A loop that carries a lysine, two prolines and a leucine, set beside another where a tryptophan and a leucine run into two glutamates, asks two things of a binder. It needs snug nonpolar surfaces for the greasy patches, and charges placed so that they attract rather than repel. This page follows a nanobody against that surface on the DUF7668 domain-containing protein from Sphingomonas. Nothing here has been measured: the structures and the binding outcomes all come from computation.

Target sequence: MTPDAIEKVVFRLLEALADGEYATAIRKCSNSRLTADDLDRTISIYGRTIIKPPLHLFEHLDCVAIQGRADPAWSVRAPLWTLEEGRSDLTLELTVTEVNRSLFTEIDDLKVM
Starting nanobody: QVQLVESGGGSVQAGGSLRLSCAASGNLLSVLIYGWFRQAPGKEREGVAALSWDGRSTYYADSVKGRFTVSLDNAKNTVYLQMNSLKPEDTALYYCAAVPPNLPPGGFRPESYAYWGQGTQVTVSA

This is the structural model for those sequences.
Amino acid sequence: MTPDAIEKVVFRLLEALADGEYATAIRKCSNSRLTADDLDRTISIYGRTIIKPPLHLFEHLDCVAIQGRADPAWSVRAPLWTLEEGRSDLTLELTVTEVNRSLFTEIDDLKVM
Amino acid sequence: QVQLVESGGGSVQAGGSLRLSCAASGNLLSVLIYGWFRQAPGKEREGVAALSWDGRSTYYADSVKGRFTVSLDNAKNTVYLQMNSLKPEDTALYYCAAVPPNLPPGGFRPESYAYWGQGTQVTVSA
Repeated sequence: MTPDAIEKVVFRLLEALADGEYATAIRKCSNSRLTADDLDRTISIYGRTIIKPPLHLFEHLDCVAIQGRADPAWSVRAPLWTLEEGRSDLTLELTVTEVNRSLFTEIDDLKVM
Repeated sequence: QVQLVESGGGSVQAGGSLRLSCAASGNLLSVLIYGWFRQAPGKEREGVAALSWDGRSTYYADSVKGRFTVSLDNAKNTVYLQMNSLKPEDTALYYCAAVPPNLPPGGFRPESYAYWGQGTQVTVSA
């Protein structure tokens, strides 16, 4: 699995969040522990203007390989981006699994780190 | 590695309008936010407006809100500041600036901006 593949998946998710398209963000994932309403509420309470992430996104991700899995998998922490503060403490947590050269993404949490 | 060049400054009577341009070139992938700042003689540089790199989100200082509009023309890599209902207190040297993703957040704090233009003068007479 290349950094480019993880970066592309995360970019599309963050882009959807910046556009306020929470149901779209959920649909882009194989699974999610959060609903679209959970995402909306968390972002609304945070109270900043979410913007599209920078194009060189991977260098801002925290990706850690998950050991002991049948398929390669990574825990990914992706900061959101805001107009007011740039990179945000509000962080999207994902599990990304590679199965038959396809990426399967689960939203695990959205929280302040 | 990002160059910013302002133009469009000049003299105008109170109530008038001007449009400033900021041509951006170089490694634009390292720009997260464009900003406009201004500095009047004897005063500290202050933030005027900010714009996300994709042009969809904007922020304005209270003193200019409703009168100034910031925008981006992606085809020309040019940031604009449309200034309407100008007042003598808007007289200043206006700077275009840009924030890369790796600097601390700061809103209108000048230290968050890594790239600066040379400035363009705006003079508003009573």

Residues are numbered sequentially along each chain as shown, so the nanobody numbers do not follow an antibody scheme. On the target, the site is formed by the loops I51–H56 and W81–R87, with E15, D19 and H60 contributed by helices. On the starting nanobody, L29, L32 and I33 sit in CDR1, S52 to Y59 in CDR2, and P101 to G107 in CDR3. Each trial edits the running best, and its edits are kept only if binding is predicted to improve.

Trial 1 is L51Y/G107A. In CDR2, L51 lightly touches the target's L83; in CDR3, the backbone of G107 hydrogen-bonds with the backbone of E84. The pair is predicted to weaken binding greatly, so the running best stands. The model no longer places the nanobody with confidence, leaving no new contacts to read. One plausible reason is that alanine is less flexible than glycine where the backbone does the pairing.

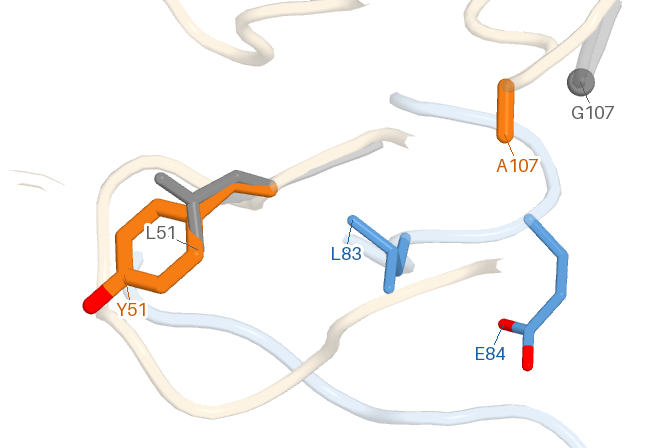
L51Y and G107A laid onto the earlier design's pose, with old side chains gray, new ones orange, and the target's L83 and E84 blue. Dashes in these pictures mark polar contacts in a single prediction; some don't hold up in repeat predictions, and the text doesn't count them.

Trial 2 is S57F/P101I. S57, in CDR2, makes slight contact with T49, I50, I51 and L83, while P101, in CDR3, rests against P54 and W81. The double edit is expected to be a much weaker binder, and its placement on the target becomes uncertain. Isoleucine is as nonpolar as proline but lacks its rigid ring, which may matter for the shape of CDR3.

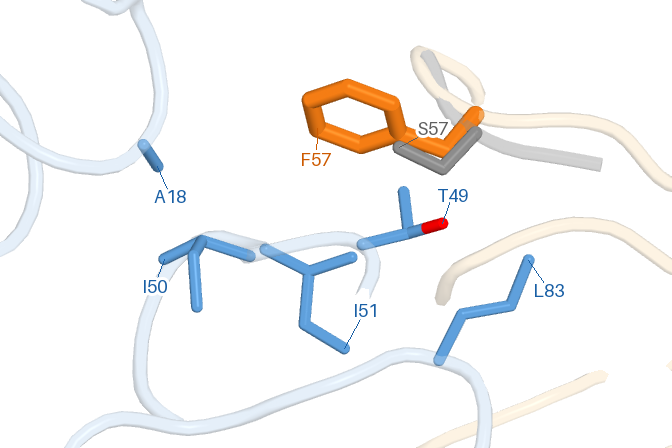
S57F beside the target's A18, T49, I50, I51 and L83.

Trial 3 is L29I/L51K. L29 sits in CDR1 against the target's H56, and L51 grazes L83. This combination is predicted to bind far more weakly, again without a dependable pose. The lysine probably does harm by bringing a charge next to a leucine, though the trial cannot separate it from the subtler change at 29.

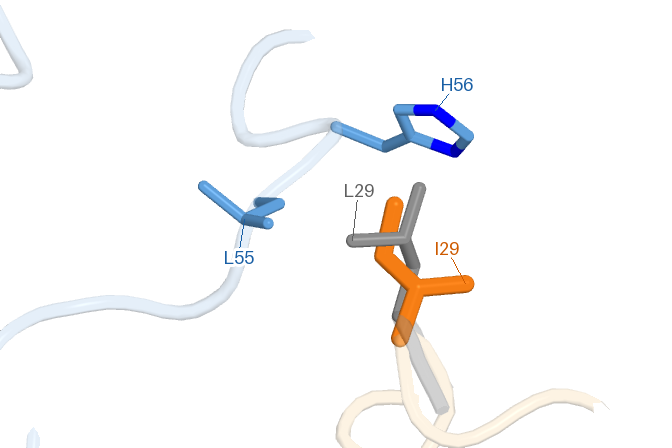
L29I beside the target's L55 and H56.

Trial 4 is S52R/G106I. The small S52 of CDR2 lies against I51, and G106 of CDR3 just reaches E84. Together the edits are predicted to weaken binding severely, and the model loses its grip on how the nanobody sits. Arginine is long and charged where serine is compact, so crowding beside I51 is a reasonable suspicion.

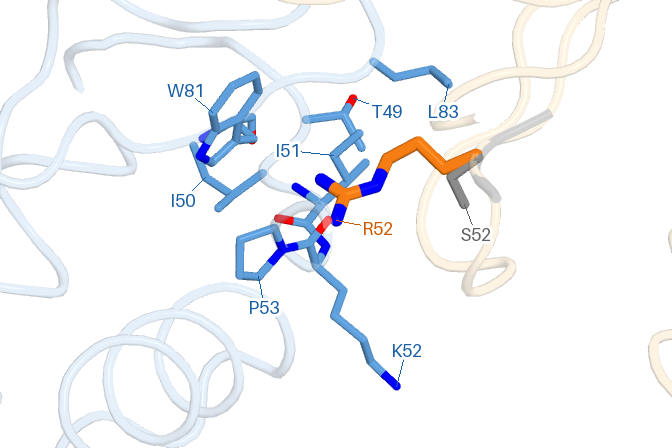
S52R laid onto the earlier design's pose, near the target's T49, I50, I51, K52, P53, W81 and L83.

Trial 5 is L51F/P105N. L51 has its light contact with L83, and P105 in CDR3 packs against E85. The result is expected to be a weaker binder, though here the pose holds. F51 still only brushes L83, N105 pairs with E85 backbone to backbone, and the backbone bond of G107 moves from E84 to L83. These contacts look like an exchange rather than a clear loss, so they do not explain the result.

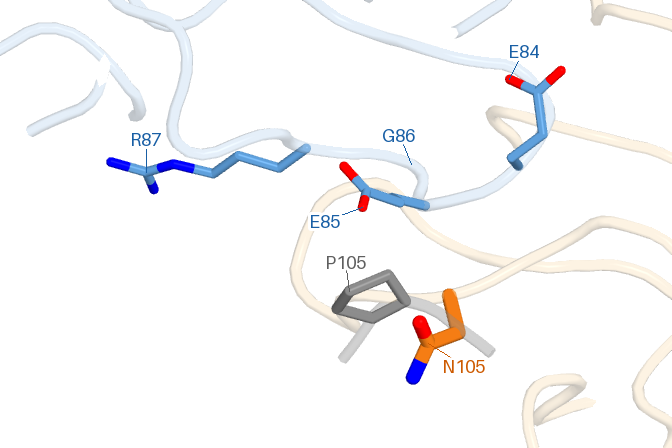
P105N beside the target's E84, E85, G86 and R87.

Trial 6 is L29E/S57Y. L29 packs against H56; S57 has slight contacts with T49, I50, I51 and L83. The pair is predicted to bind more weakly, despite a confident pose with plenty of contact. E29 lies against L55 and H56, while the side chain of Y57 hydrogen-bonds to the backbone of A18 and its ring covers T49 and I51. A charged glutamate is a poor companion for L55, which may outweigh what the tyrosine adds.

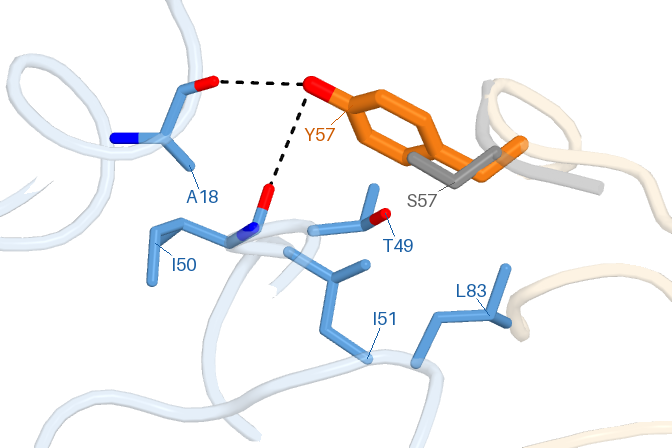
S57Y beside the target's A18, T49, I50, I51 and L83.

Trial 7 is S52I/G107T. S52 sits against I51, and G107 holds its backbone bond with E84. The edits are predicted to weaken binding by a large margin, with no reliable interface left to describe. Isoleucine should like a nonpolar neighbor, so its greater bulk is the likelier problem at 52; threonine is also bulkier and stiffer than the glycine it replaces.

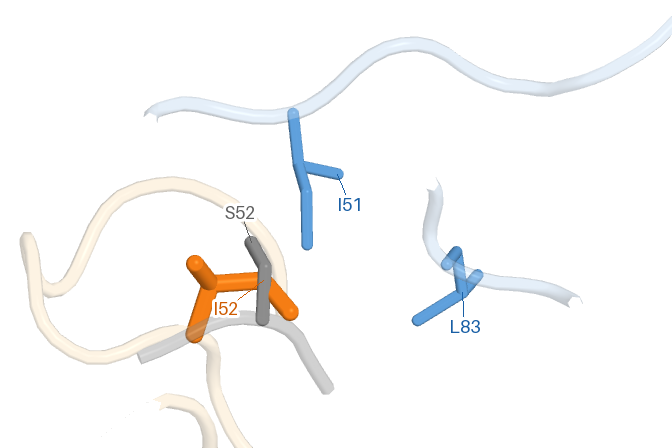
S52I beside the target's I51 and L83.

Trial 8 is L29S/P101R. L29 covers part of H56, and P101 nestles against P54 and W81. This version is expected to be a much weaker binder, and its pose cannot be trusted. Arginine puts a long, charged chain where a compact nonpolar ring met proline and tryptophan, a probable mismatch.

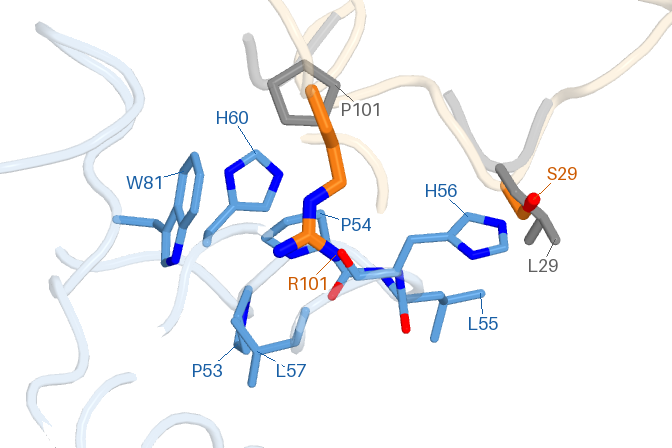
P101R and L29S laid onto the earlier design's pose, near the target's P53, P54, L55, H56, L57, H60 and W81.

Trial 9 is D54S/G106S. D54, in CDR2, packs on K52 and forms a salt bridge with it; G106 makes marginal contact with E84. The double edit is predicted to bind far more weakly, and the modelled placement falls apart. Serine has no charge to offer the lysine, which is the simplest explanation.

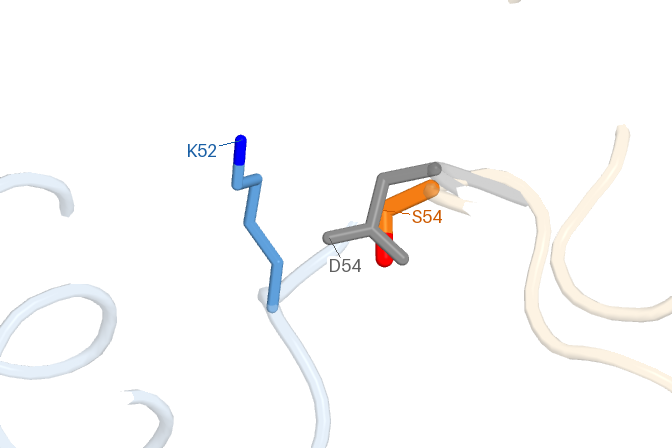
D54S laid onto the earlier design's pose, near the target's K52.

Trial 10 is L32I/Y59F. L32, in CDR1, fills in against I51, W81 and G86, and Y59, in CDR2, packs on L83. Mild as the edits look, they are predicted to weaken binding greatly, with no confident arrangement to inspect. Isoleucine is as greasy as leucine and phenylalanine keeps the ring of tyrosine, so the known contacts do not account for so large a drop.

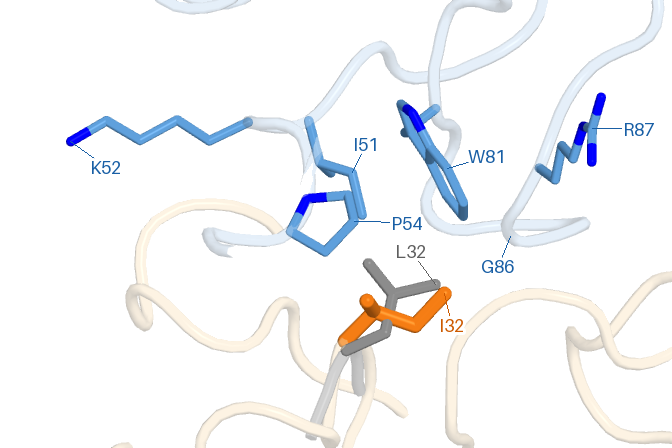
L32I beside the target's I51, K52, P54, W81, G86 and R87.

Trial 11 is L29F/N102T. L29 packs against H56, while N102, in CDR3, has no steady contact with the target. The pair is predicted to strengthen binding, and both edits carry forward into a new running best. F29 now covers L55 as well as H56, and S57 packs on L83. D54 still lies against K52 but without its salt bridge, and R56 is no longer close to that lysine. The broader aromatic surface at 29 probably helps; T102 still touches nothing steadily, so its share is unknown.

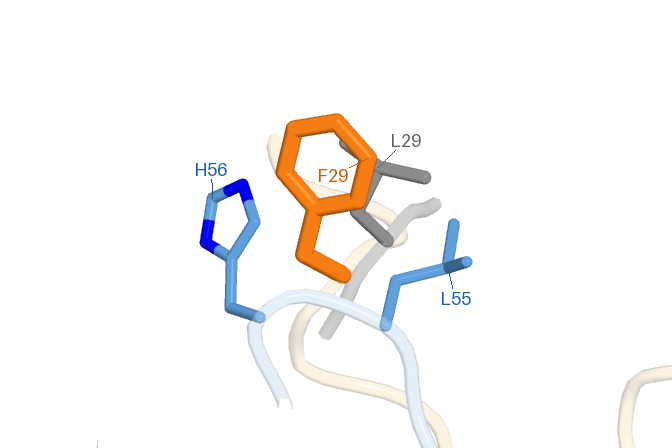
L29F beside the target's L55 and H56.

Trial 12 is D54N/L103F. D54 packs on K52, and L103, in CDR3, has no lasting contact. The change is expected to give a much weaker binder, whose position on the target is unclear. Asparagine nearly matches aspartate in size but not in charge, so losing the attraction to K52 may be what hurts, although F103 could contribute.

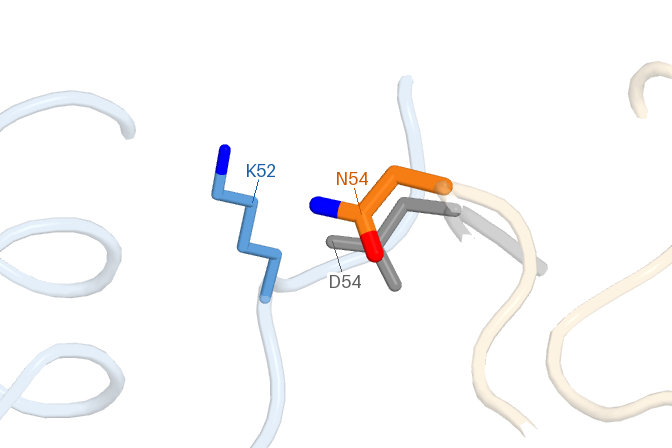
D54N beside the target's K52.

Trial 13 is P101F/P104R. P101 packs against P54 and W81, and P104, also in CDR3, comes just within reach of E85. The two are predicted to weaken binding severely, leaving no settled pose. An arginine near a glutamate sounds favorable, but removing two rigid prolines may cost the loop its shape.

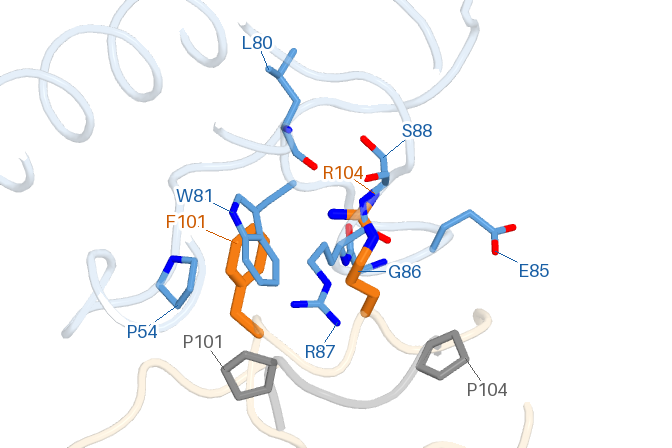
P101F and P104R laid onto the earlier design's pose, near the target's P54, L80, W81, E85, G86, R87 and S88.

Trial 14 is L32F/R56D. L32 packs on I51, P54, W81 and G86, while R56, in CDR2, forms a salt bridge with D19. The variant is predicted to bind far more weakly, yet its pose stays confident. F32 keeps all the contacts of the leucine and adds P53; D56 turns to K52, where D54 also regains a salt bridge. One possible cost is the reversed charge at 56, which puts two acids around one lysine and leaves D19 without its partner.

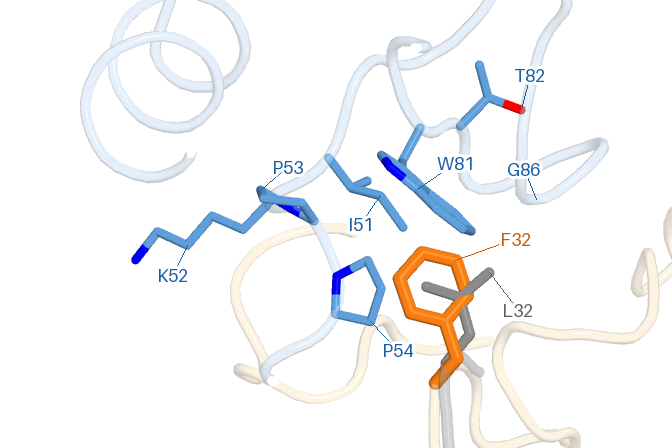
L32F beside the target's I51, K52, P53, P54, W81, T82 and G86.

Trial 15 is F29R/R56G. F29 covers L55 and H56, and R56 holds its salt bridge with D19. Predicted binding is essentially unchanged, so neither edit is carried forward. R29 still packs on L55 and H56, G56 has no steady contact, and D54 forms a salt bridge with K52. That regained bridge may offset the lost one.

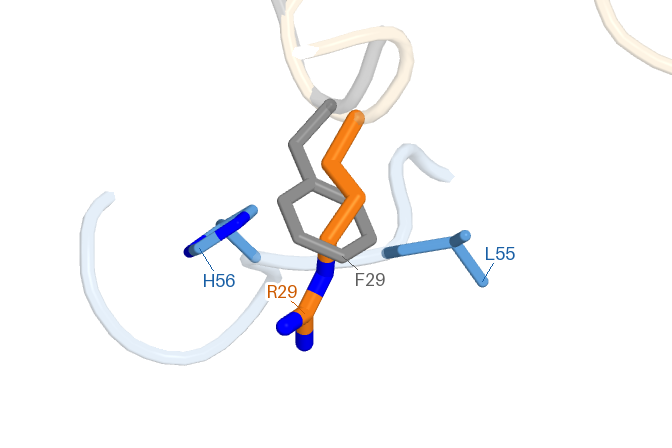
F29R beside the target's L55 and H56.

Trial 16 is S52T/D54Y. S52 packs on I51, and D54 on K52. The pair is predicted to weaken binding by a wide margin, and no trustworthy contacts remain. Tyrosine replaces a small negative side chain with a large neutral one, a likely poor exchange beside a lysine; whether the modest growth at 52 also hurts cannot be told.

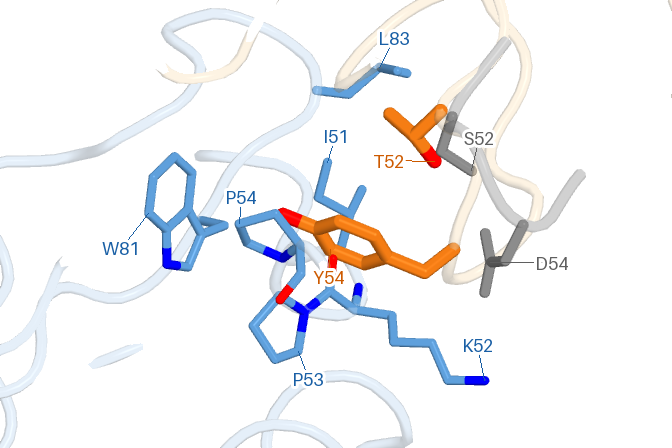
D54Y and S52T laid onto the earlier design's pose, near the target's I51, K52, P53, P54, W81 and L83.

Trial 17 is F29Y/L32P. F29 covers L55 and H56, and L32 packs on I51, P54, W81 and G86. This design is expected to be a far weaker binder, with its placement lost. Proline is smaller than leucine and restricts the backbone, so L32P is a natural suspect, but tyrosine at 29 is not cleared.

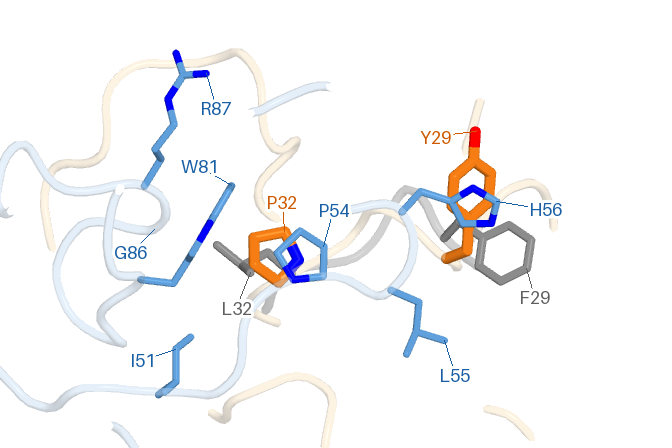
L32P and F29Y beside the target's I51, P54, L55, H56, W81, G86 and R87.

Trial 18 is W53L/D54R. W53, in CDR2, packs on K52, P53, P54 and L55, and its side chain hydrogen-bonds to the backbone of K52 and P53; D54 lies against K52. Binding is predicted to become much weaker, and the pose is no longer credible. Leucine cannot make a side-chain hydrogen bond, and arginine would meet K52 with like charge.

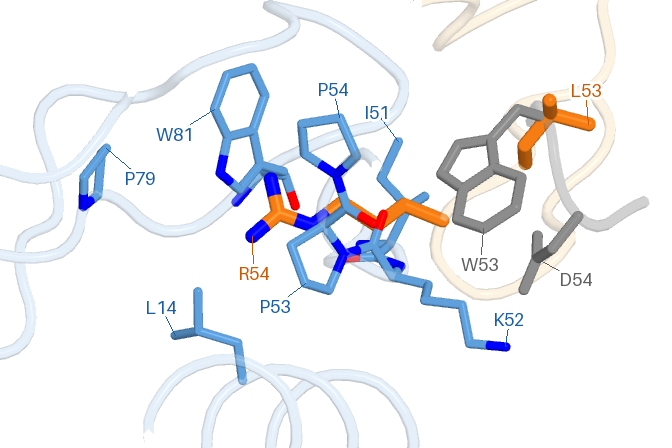
W53L and D54R laid onto the earlier design's pose, near the target's L14, I51, K52, P53, P54, P79 and W81.

Trial 19 is T58P/P105G. T58, in CDR2, has a faint contact with L83, and P105 packs on E84, E85 and G86. The edited design is predicted to bind more tightly, and both edits join the running best. G105 bonds backbone to backbone with E85 and G86, G107 adds such a bond with L83, and A50 now packs on L83, though S57 no longer does. P58 touches L83 as faintly as before. Glycine's flexibility may let the loop pair with the target, but the part played by T58P is not isolated.

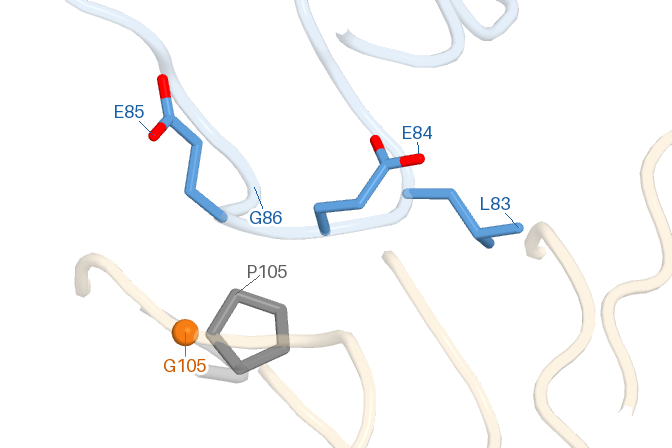
P105G beside the target's L83, E84, E85 and G86.

The overall best is therefore the design from trial 19, which carries L29F, N102T, T58P and P105G and is predicted to bind much more tightly than the start.

Final nanobody: QVQLVESGGGSVQAGGSLRLSCAASGNLFSVLIYGWFRQAPGKEREGVAALSWDGRSPYYADSVKGRFTVSLDNAKNTVYLQMNSLKPEDTALYYCAAVPPTLPGGGFRPESYAYWGQGTQVTVSA

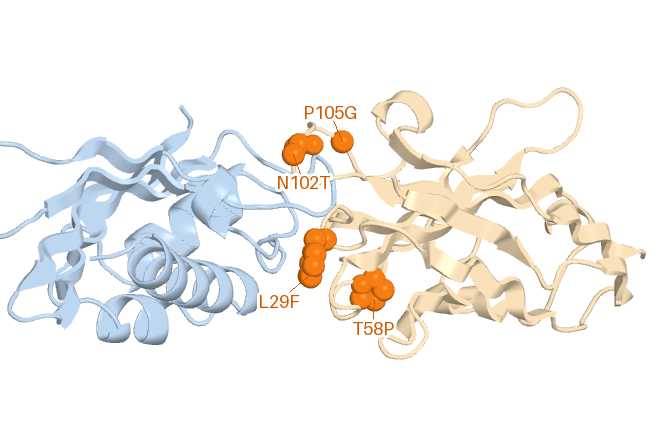
The whole final complex, with the target pale blue, the nanobody pale orange, and the side chains that differ from the start as orange spheres.

For this target, the predictions favor a nonpolar core from CDR1 and CDR3. L32 fits among I51, P54, W81 and G86, and P101 sits against P54, H60 and W81; every replacement tried at either position came with a large predicted loss, always alongside a second edit. Position 29 favors a broad side chain over L55 and H56. Phenylalanine serves well there, and arginine appears tolerable in the one pairing tried, while the pairs containing isoleucine, serine, glutamate or tyrosine all fared worse.

In CDR2, the predictions favor keeping W53 over the K52–L55 stretch, an acid at 54 facing K52, and a small serine at 52 beside I51. Serine, asparagine, tyrosine and arginine at 54 all came with large losses, as did arginine, isoleucine and threonine at 52. R56 can pair with D19, but its loss was tolerated alongside F29R; an acid there is best avoided. L51 and S57 have given no sign of welcoming larger side chains.

Along L83 to G86, the binder's backbone does much of the work. Glycine is favored at 107, and at 105 it looks better than proline, with the caveat that T58P came along. Bulk or lost flexibility in this stretch, and charge set against the greasy patches, are the main things to avoid.